Student: What surface does this nanobody cover on its target, a HEAT repeat domain-containing protein from Bacillales?

The target is: MDKVTCIAYLLYKSSKNQDIREKAILLLNGDLSIRDLKKDASIQAHVIIAESLLKKNQIDKDQVQHFAEQFMYLEV

The starting nanobody is: EVQLVESGGGLVQPGRSLTLSCAASGFTISNAILGWYRQAPGKQRELVAAISEEVPVYADSVKGRFTISRDNAKNSIYLQMNSLRPEDTALYYCAALDGITGGDYWGQGTQVTVSS

In silico complex, binder last:
């Protein structure tokens, strides 16, 4: 599971805010980048927390896979 | 009504320590992401430190010198600032990010000045 997919999952999980969740799905599918998300100071905090969790290997990889299967676009 | 009130700012000499406090009212912090931000004159506001339930994160410029912590019983967060430098001079804001309504809440700020 790649880093961006893991971060997208952690960002989605971190908030019930619909805007943040939509951005997590866009990140998962390559429509936004980590750099794009960090331009907003509030979203930046969410992303940095996700990066820290990933670095500490504090993620449930089965949940990351389930998230990717739910929201990743099929190949066009 | 939601309020965040910062305290503990002041004038300190380089190399000294200072502890900032942020008291929250009108909501319970236990499930919120909370952060400290700072803004120096003529600069954009930048993240200093943030904390979720148990995971603290820091800007590279403050790693190893600053520590964020939370006390859910006192509905408060803290920023311990050690080895202060002149470049740490800024107005420091407490923020509750995606807390009660999915919106952000900000305090009015507390000034920290590091100078001889």
């Amino acid at each position: 599971m790649d880093k961006v997919t893991c971060i997208a999952y952690l960002l989605y999980k971190s908030s019930k805010n619909q805007d943040i969740r939509e951005k997590a799905i866009l990140l998962l599918n390559g429509d936004l980048s980590i750099r794009d998300l960090k331009k907003d100071a509030s979203i930046q905090a969410h992303v940095i927390i996700a990066e820290s969790l990933l670095k500490k290997n504090q993620i449930d990889k089965d949940q990351v896979q389930h998230f990717a299967e739910q929201f990743m676009y099929l190949e066009v | 009504e939601v309020q965040l009130v910062e305290s503990g700012g002041g004038l300190v000499q380089p190399g000294r320590s200072l502890t900032l406090s942020c008291a929250a009212s009108g909501f319970t912090i236990s499930n919120a992401i909370l952060g400290w931000y700072r803004q120096a004159p003529g600069k954009q506001r930048e993240l200093v430190a943030a904390i979720s339930e148990e995971v603290p994160v820091y800007a590279d410029s403050v790693k190893g010198r600053f520590t964020i912590s939370r006390d859910n019983a006192k509905n408060s967060i803290y920023l311990q600032m050690n080895s202060l430098r002149p470049e740490d001079t800024a107005l420091y804001y407490c923020a509750a990010l995606d807390g009660i309504t999915g919106g952000d809440y900000w305090g009015q700020g507390t000034q920290v000045t590091v100078s001889s």

Tutor: A mostly helical patch from target Ala41 to Leu53, and a loop at Ser15 to Asn17. The binder meets the patch with all three CDRs and framework Tyr37 and Leu47, and the loop with CDR3. Numbering is sequential along each chain. All structures and binding effects here are computed, so experiments might show something different.

Student: With threonine in place of binder Asp98, does binding go down?

Tutor: No, it is predicted to stay level. This CDR3 aspartate hydrogen-bonds to target Ser15 and rests against His46, while threonine only grazes them. New hydrogen bonds from neighbouring binder residues to target Ser42 and Asp40 may compensate. The starting design remains the baseline.

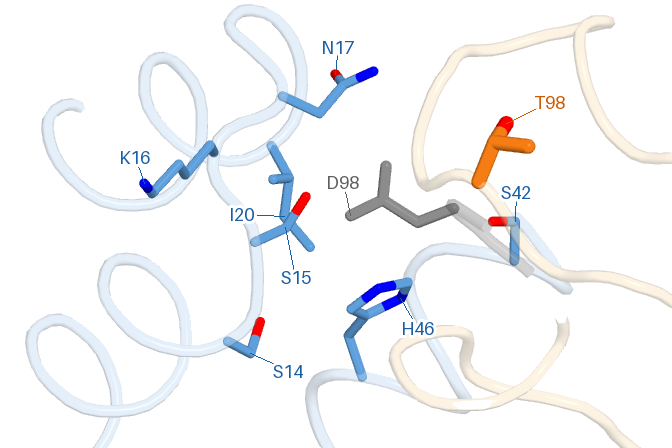
Threonine (orange) in place of binder Asp98 (gray), with target residues including Ser15, Ser42 and His46 in blue. Throughout, dashed lines are the polar contacts of just the one model drawn; some don't hold up in repeat predictions, and the text doesn't count them.

Student: What verdict would you give asparagine in place of binder Ser52, phenylalanine in place of Leu97 and threonine in place of Asp104?

Tutor: Favourable; predicted binding goes up. In CDR3, leucine touches only target Ser42, whereas phenylalanine also reaches Ala45 and His46. Binder Asn52 keeps the contact with target Ile49, and Thr104 gives up a hydrogen bond to target Ser42. The broad ring plausibly covers the helix better, though no swap is isolated. This variant becomes the baseline.

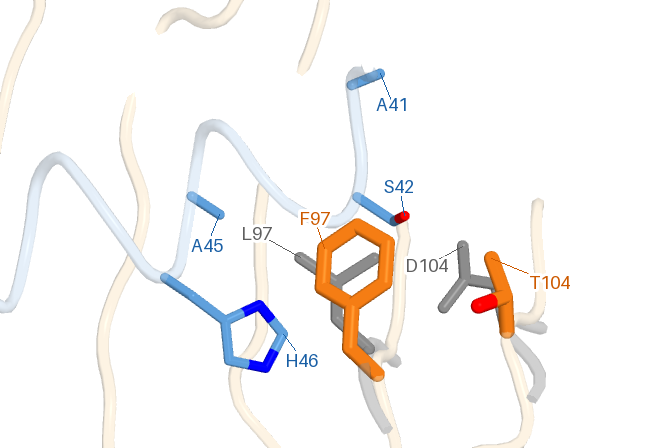
Phenylalanine and threonine in place of binder Leu97 and Asp104, with target Ala41, Ser42, Ala45 and His46.

Student: What's the outcome of tyrosine in place of binder Phe97, serine in place of Asp98 and lysine in place of Gly99?

Tutor: A large predicted reduction. The baseline has its ring on the helix and a backbone hydrogen bond from binder Gly99 to target Lys16. The variant cannot be placed reliably, so contacts cannot tell us which swap hurts.

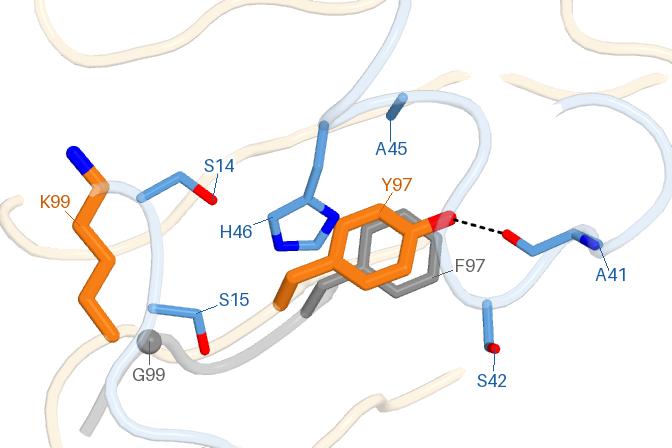
Tyrosine and lysine in place of binder Phe97 and Gly99, with target Ser15, Ser42, Ala45 and His46.

Student: Does serine in place of binder Asn31, with proline in place of Gly103, damage the interface?

Tutor: Yes, binding is expected to suffer badly. Neither original residue, in CDR1 and CDR3 respectively, steadily touches the target, and the variant's placement is uncertain. Altered loop shape is one possible cause.

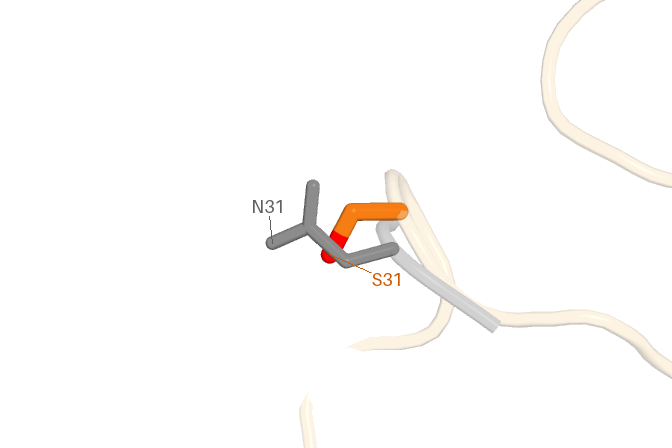
Serine in place of binder Asn31, with the variant overlaid on the baseline's pose.

Student: Gain, loss or no change from glutamine in place of binder Ile33 and asparagine in place of Gly99?

Tutor: A predicted loss. In CDR1, isoleucine lies against target His46 and Ile49. Glutamine keeps both, adds Ala45 and hydrogen-bonds to His46, while asparagine retains the backbone bond to target Lys16. Burying a polar amide may be costly, or glycine's flexibility may be missed.

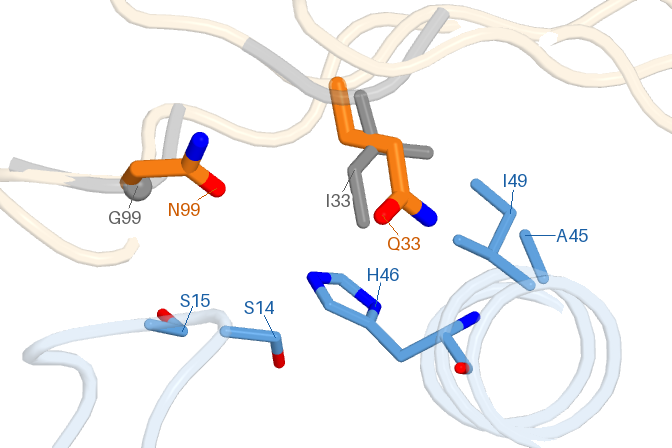
Glutamine and asparagine in place of binder Ile33 and Gly99, with target Ser15, Ala45, His46 and Ile49.

Student: Would threonine in place of binder Glu53 disrupt binding?

Tutor: No, modelled binding looks undisturbed. Neither side chain at this CDR2 position makes lasting contact with the target. The swap is not kept.

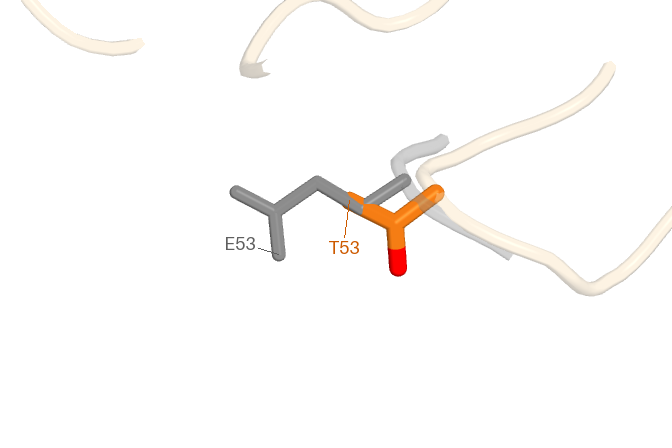
Threonine in place of binder Glu53.

Student: Does binding fall with tryptophan in place of binder Ile33, threonine in place of Asn52 and methionine in place of Phe97?

Tutor: Yes, predicted binding falls sharply. The original trio covers target Ser42, Ala45, His46 and Ile49. Tryptophan may be too bulky there, but with three swaps and no trustworthy arrangement of the complex, that is a guess.

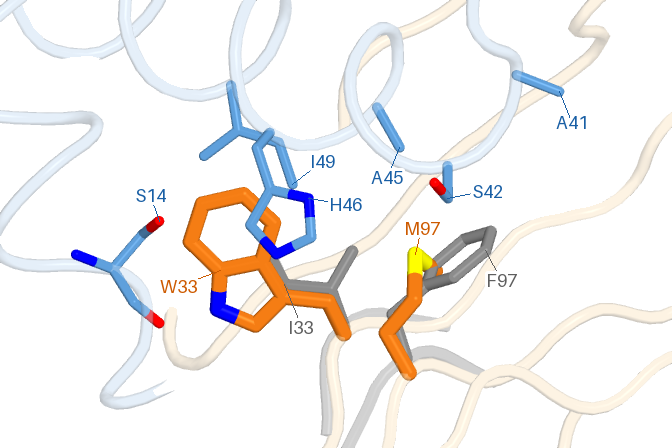
Tryptophan and methionine in place of binder Ile33 and Phe97, overlaid on the baseline's pose, with target Ser42, Ala45, His46 and Ile49.

Student: Your verdict on proline in place of binder Ile100?

Tutor: Favourable; computed binding rises. Both residues merely brush target Lys16, though binder Ala50 now meets target Ile49. Proline restricts the backbone and may steady CDR3 in a useful shape. This becomes the baseline.

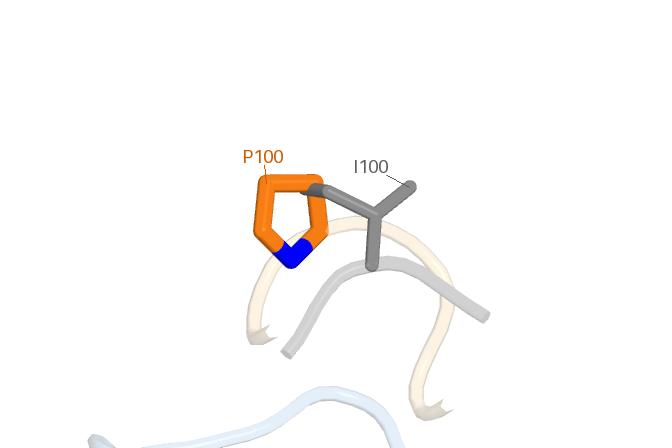
Proline in place of binder Ile100.

Student: What comes of isoleucine in place of binder Glu54 and alanine in place of Pro56?

Tutor: A reduction in predicted binding. Unlike glutamate, isoleucine reaches target Leu53 and Gln58, and binder Val55 gains contacts too, but the backbone bond to target Lys16 disappears. Binder position 56 has no steady contact either way, so its proline may matter for CDR2's shape.

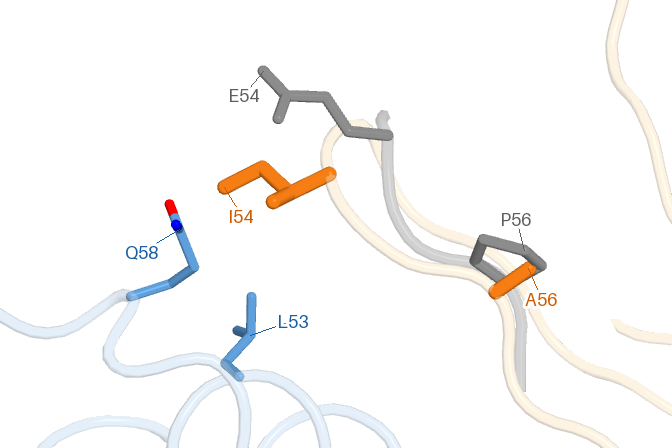
Isoleucine and alanine in place of binder Glu54 and Pro56, with target Leu53 and Gln58.

Student: Is the interface damaged by serines in place of binder Asn31 and Ala32, with isoleucine in place of Glu54?

Tutor: Yes, binding is expected to suffer greatly. None of these positions holds the target before or after. Yet binder Ala50, Val55 and Gly99 lose their respective interactions with target Ile49, Leu53 and Lys16, suggesting that the nanobody sits differently.

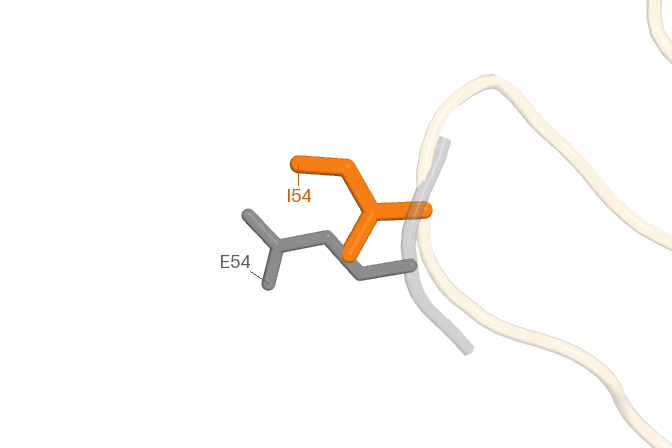
Isoleucine in place of binder Glu54.

Student: Gain, loss or no change from valine in place of binder Ile33, leucine in place of Pro100 and serine in place of Gly102?

Tutor: A large predicted loss. The shorter valine keeps target His46 but misses Ile49, leucine finds no stable contact, and serine lacks glycine's backbone bond to target Asn17, although binder Gly99 gains one there. Binder Phe97 also slips off target His46. Any of the swaps could contribute.

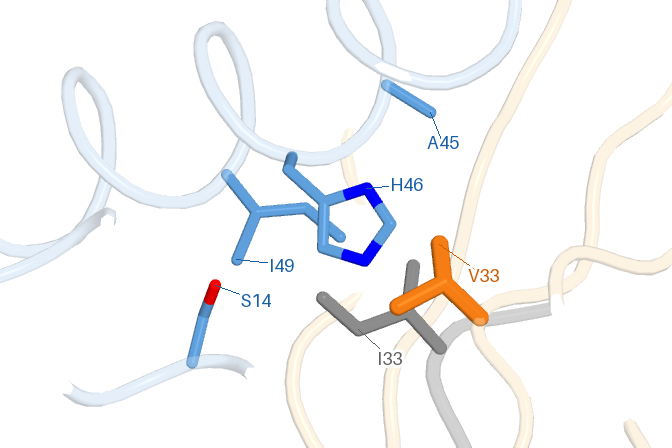
Valine in place of binder Ile33, with target Ser14, Ala45, His46 and Ile49.

Student: Would serine in place of binder Asn31, alone, disrupt binding?

Tutor: Yes, modelled binding is severely disrupted. Neither residue steadily touches the target, yet binder Ala50 and Val55 leave target Ile49 and Leu53, and the backbone bond to target Lys16 goes. Asparagine may support CDR1's shape, and this swap could explain both earlier variants containing it.

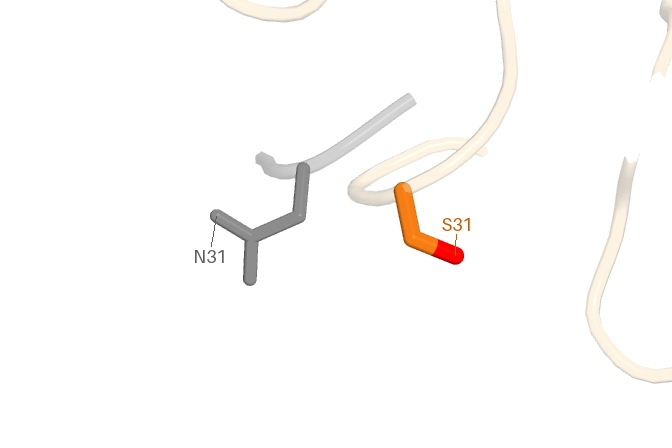
Serine in place of binder Asn31.

Student: With tryptophan in place of binder Pro100, does binding go down?

Tutor: Yes, it is predicted to drop. Despite its size, tryptophan only skims target Lys16, as proline does, and binder Ala50 and Val55 lose their hold on target Ile49 and Leu53. Backbone shape seems to matter more here than bulk.

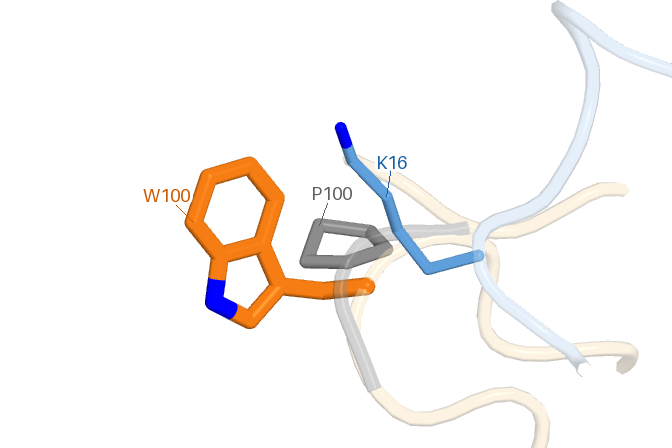
Tryptophan in place of binder Pro100, with target Lys16.

Student: How would you judge serine in place of binder Ala32 with isoleucine in place of Glu54?

Tutor: Unfavourable; computed binding goes far down. Neither position engages the target before or after, and binder Ala50 parts from target Ile49. That hardly explains so large an effect.

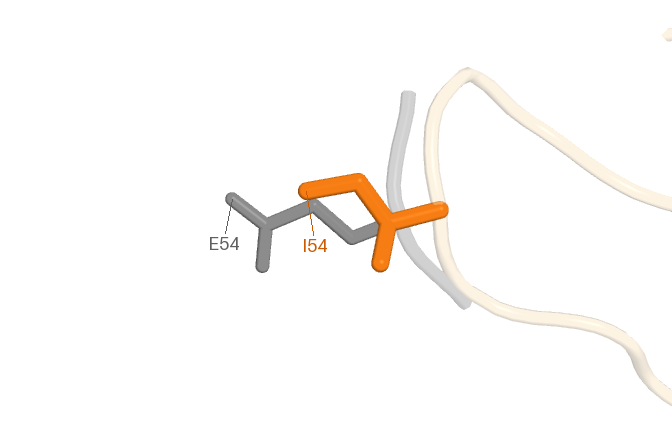
Isoleucine in place of binder Glu54.

Student: What's the binding outcome of histidine in place of binder Gly99?

Tutor: A predicted reduction. Histidine keeps glycine's backbone bond to target Lys16, adds one to the backbone of Lys13, and lies along Ser14, Ser15 and Lys16. Those contacts don't explain the decline; perhaps a side chain strains this part of CDR3.

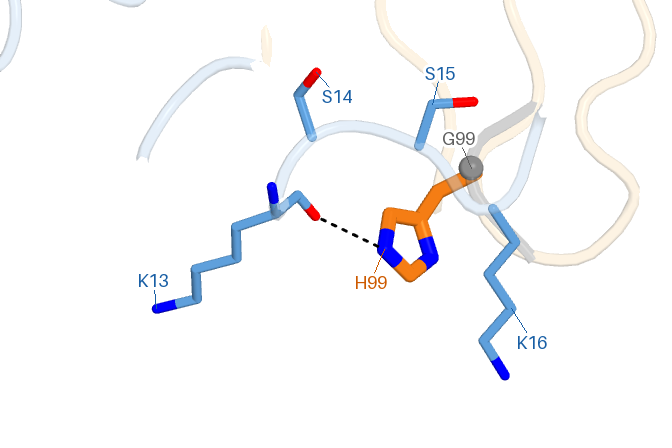
Histidine in place of binder Gly99, with target Lys13 through Lys16.

Student: Does isoleucine in place of binder Glu54, with arginine in place of Gly103, damage the interface?

Tutor: No, it is expected to benefit binding. Isoleucine meets target Leu53, a hydrophobic pairing that glutamate lacks, and binder Val55 adds target Ile49 and Lys56. Arginine, like the glycine, makes no steady contact. Since this isoleucine also appears in losing variants, the credit stays with the pair. Both enter the baseline.

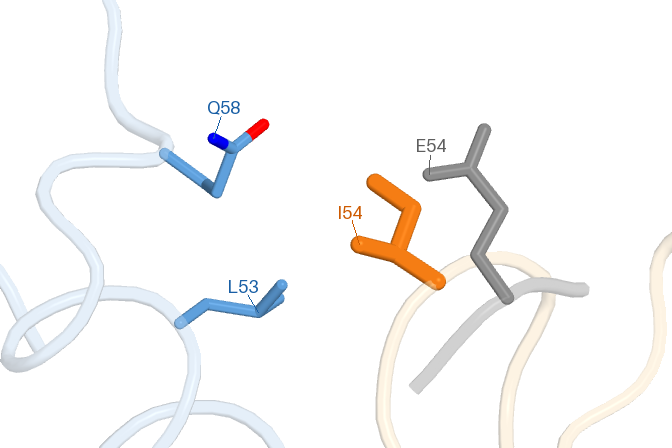
Isoleucine in place of binder Glu54, with target Leu53 and Gln58.

Student: Gain, loss or no change from phenylalanine in place of binder Gly99?

Tutor: A predicted loss. The backbone bond to target Lys16 survives and the ring adds contact along Ser14 to Lys16, but binder Val55 loses target Ile49. As with histidine, extra surface seems not to repay the loss of glycine's freedom.

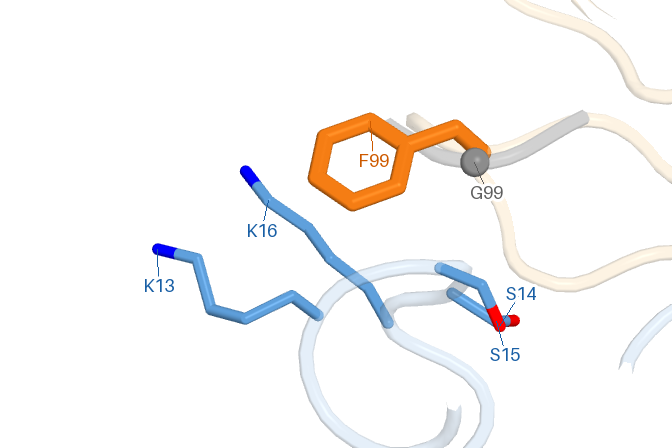
Phenylalanine in place of binder Gly99, with target Lys13 through Lys16.

Student: Which design comes out best?

Tutor: The baseline carrying Asn52, Ile54, Phe97, Pro100, Arg103 and Thr104. It is predicted to bind far better than the start, with a confidently modelled interface.

Its sequence is: EVQLVESGGGLVQPGRSLTLSCAASGFTISNAILGWYRQAPGKQRELVAAINEIVPVYADSVKGRFTISRDNAKNSIYLQMNSLRPEDTALYYCAAFDGPTGRTYWGQGTQVTVSS

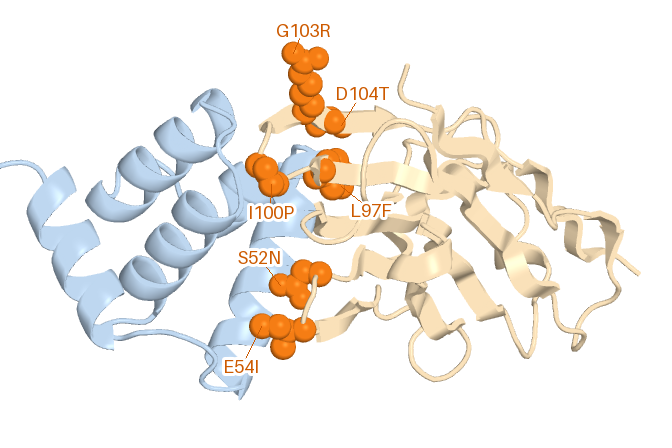
The final complex, with the target pale blue, the binder pale orange and side chains that differ from the start as orange spheres.

Student: So what does this target want from a binder?

Tutor: The predictions favour largely hydrophobic cover of its helical patch. Binder Phe97 spans target Ser42, Ala45 and His46; binder Ile33 meets target His46 and Ile49; and binder Ala50, Ile54, Val55 and Val57 together cover target Ile48, Ile49 and Leu53. Hydrogen bonds hold the edges, from binder Tyr37 to the backbone of target Ala41, and from the backbones of binder Gly99 and Gly102 to target Lys16 and Asn17.

Within the binder, they also favour proline at 100, asparagine at 31 and glycine at 99, probably for loop shape, and Ile54 paired with Arg103. They argue against serine at 31 and bulky rings at 99 or 100, even where contacts increase. Less certainly, since those swaps come in combinations, they discourage replacing Ala32, Ile33, Pro56 or Phe97.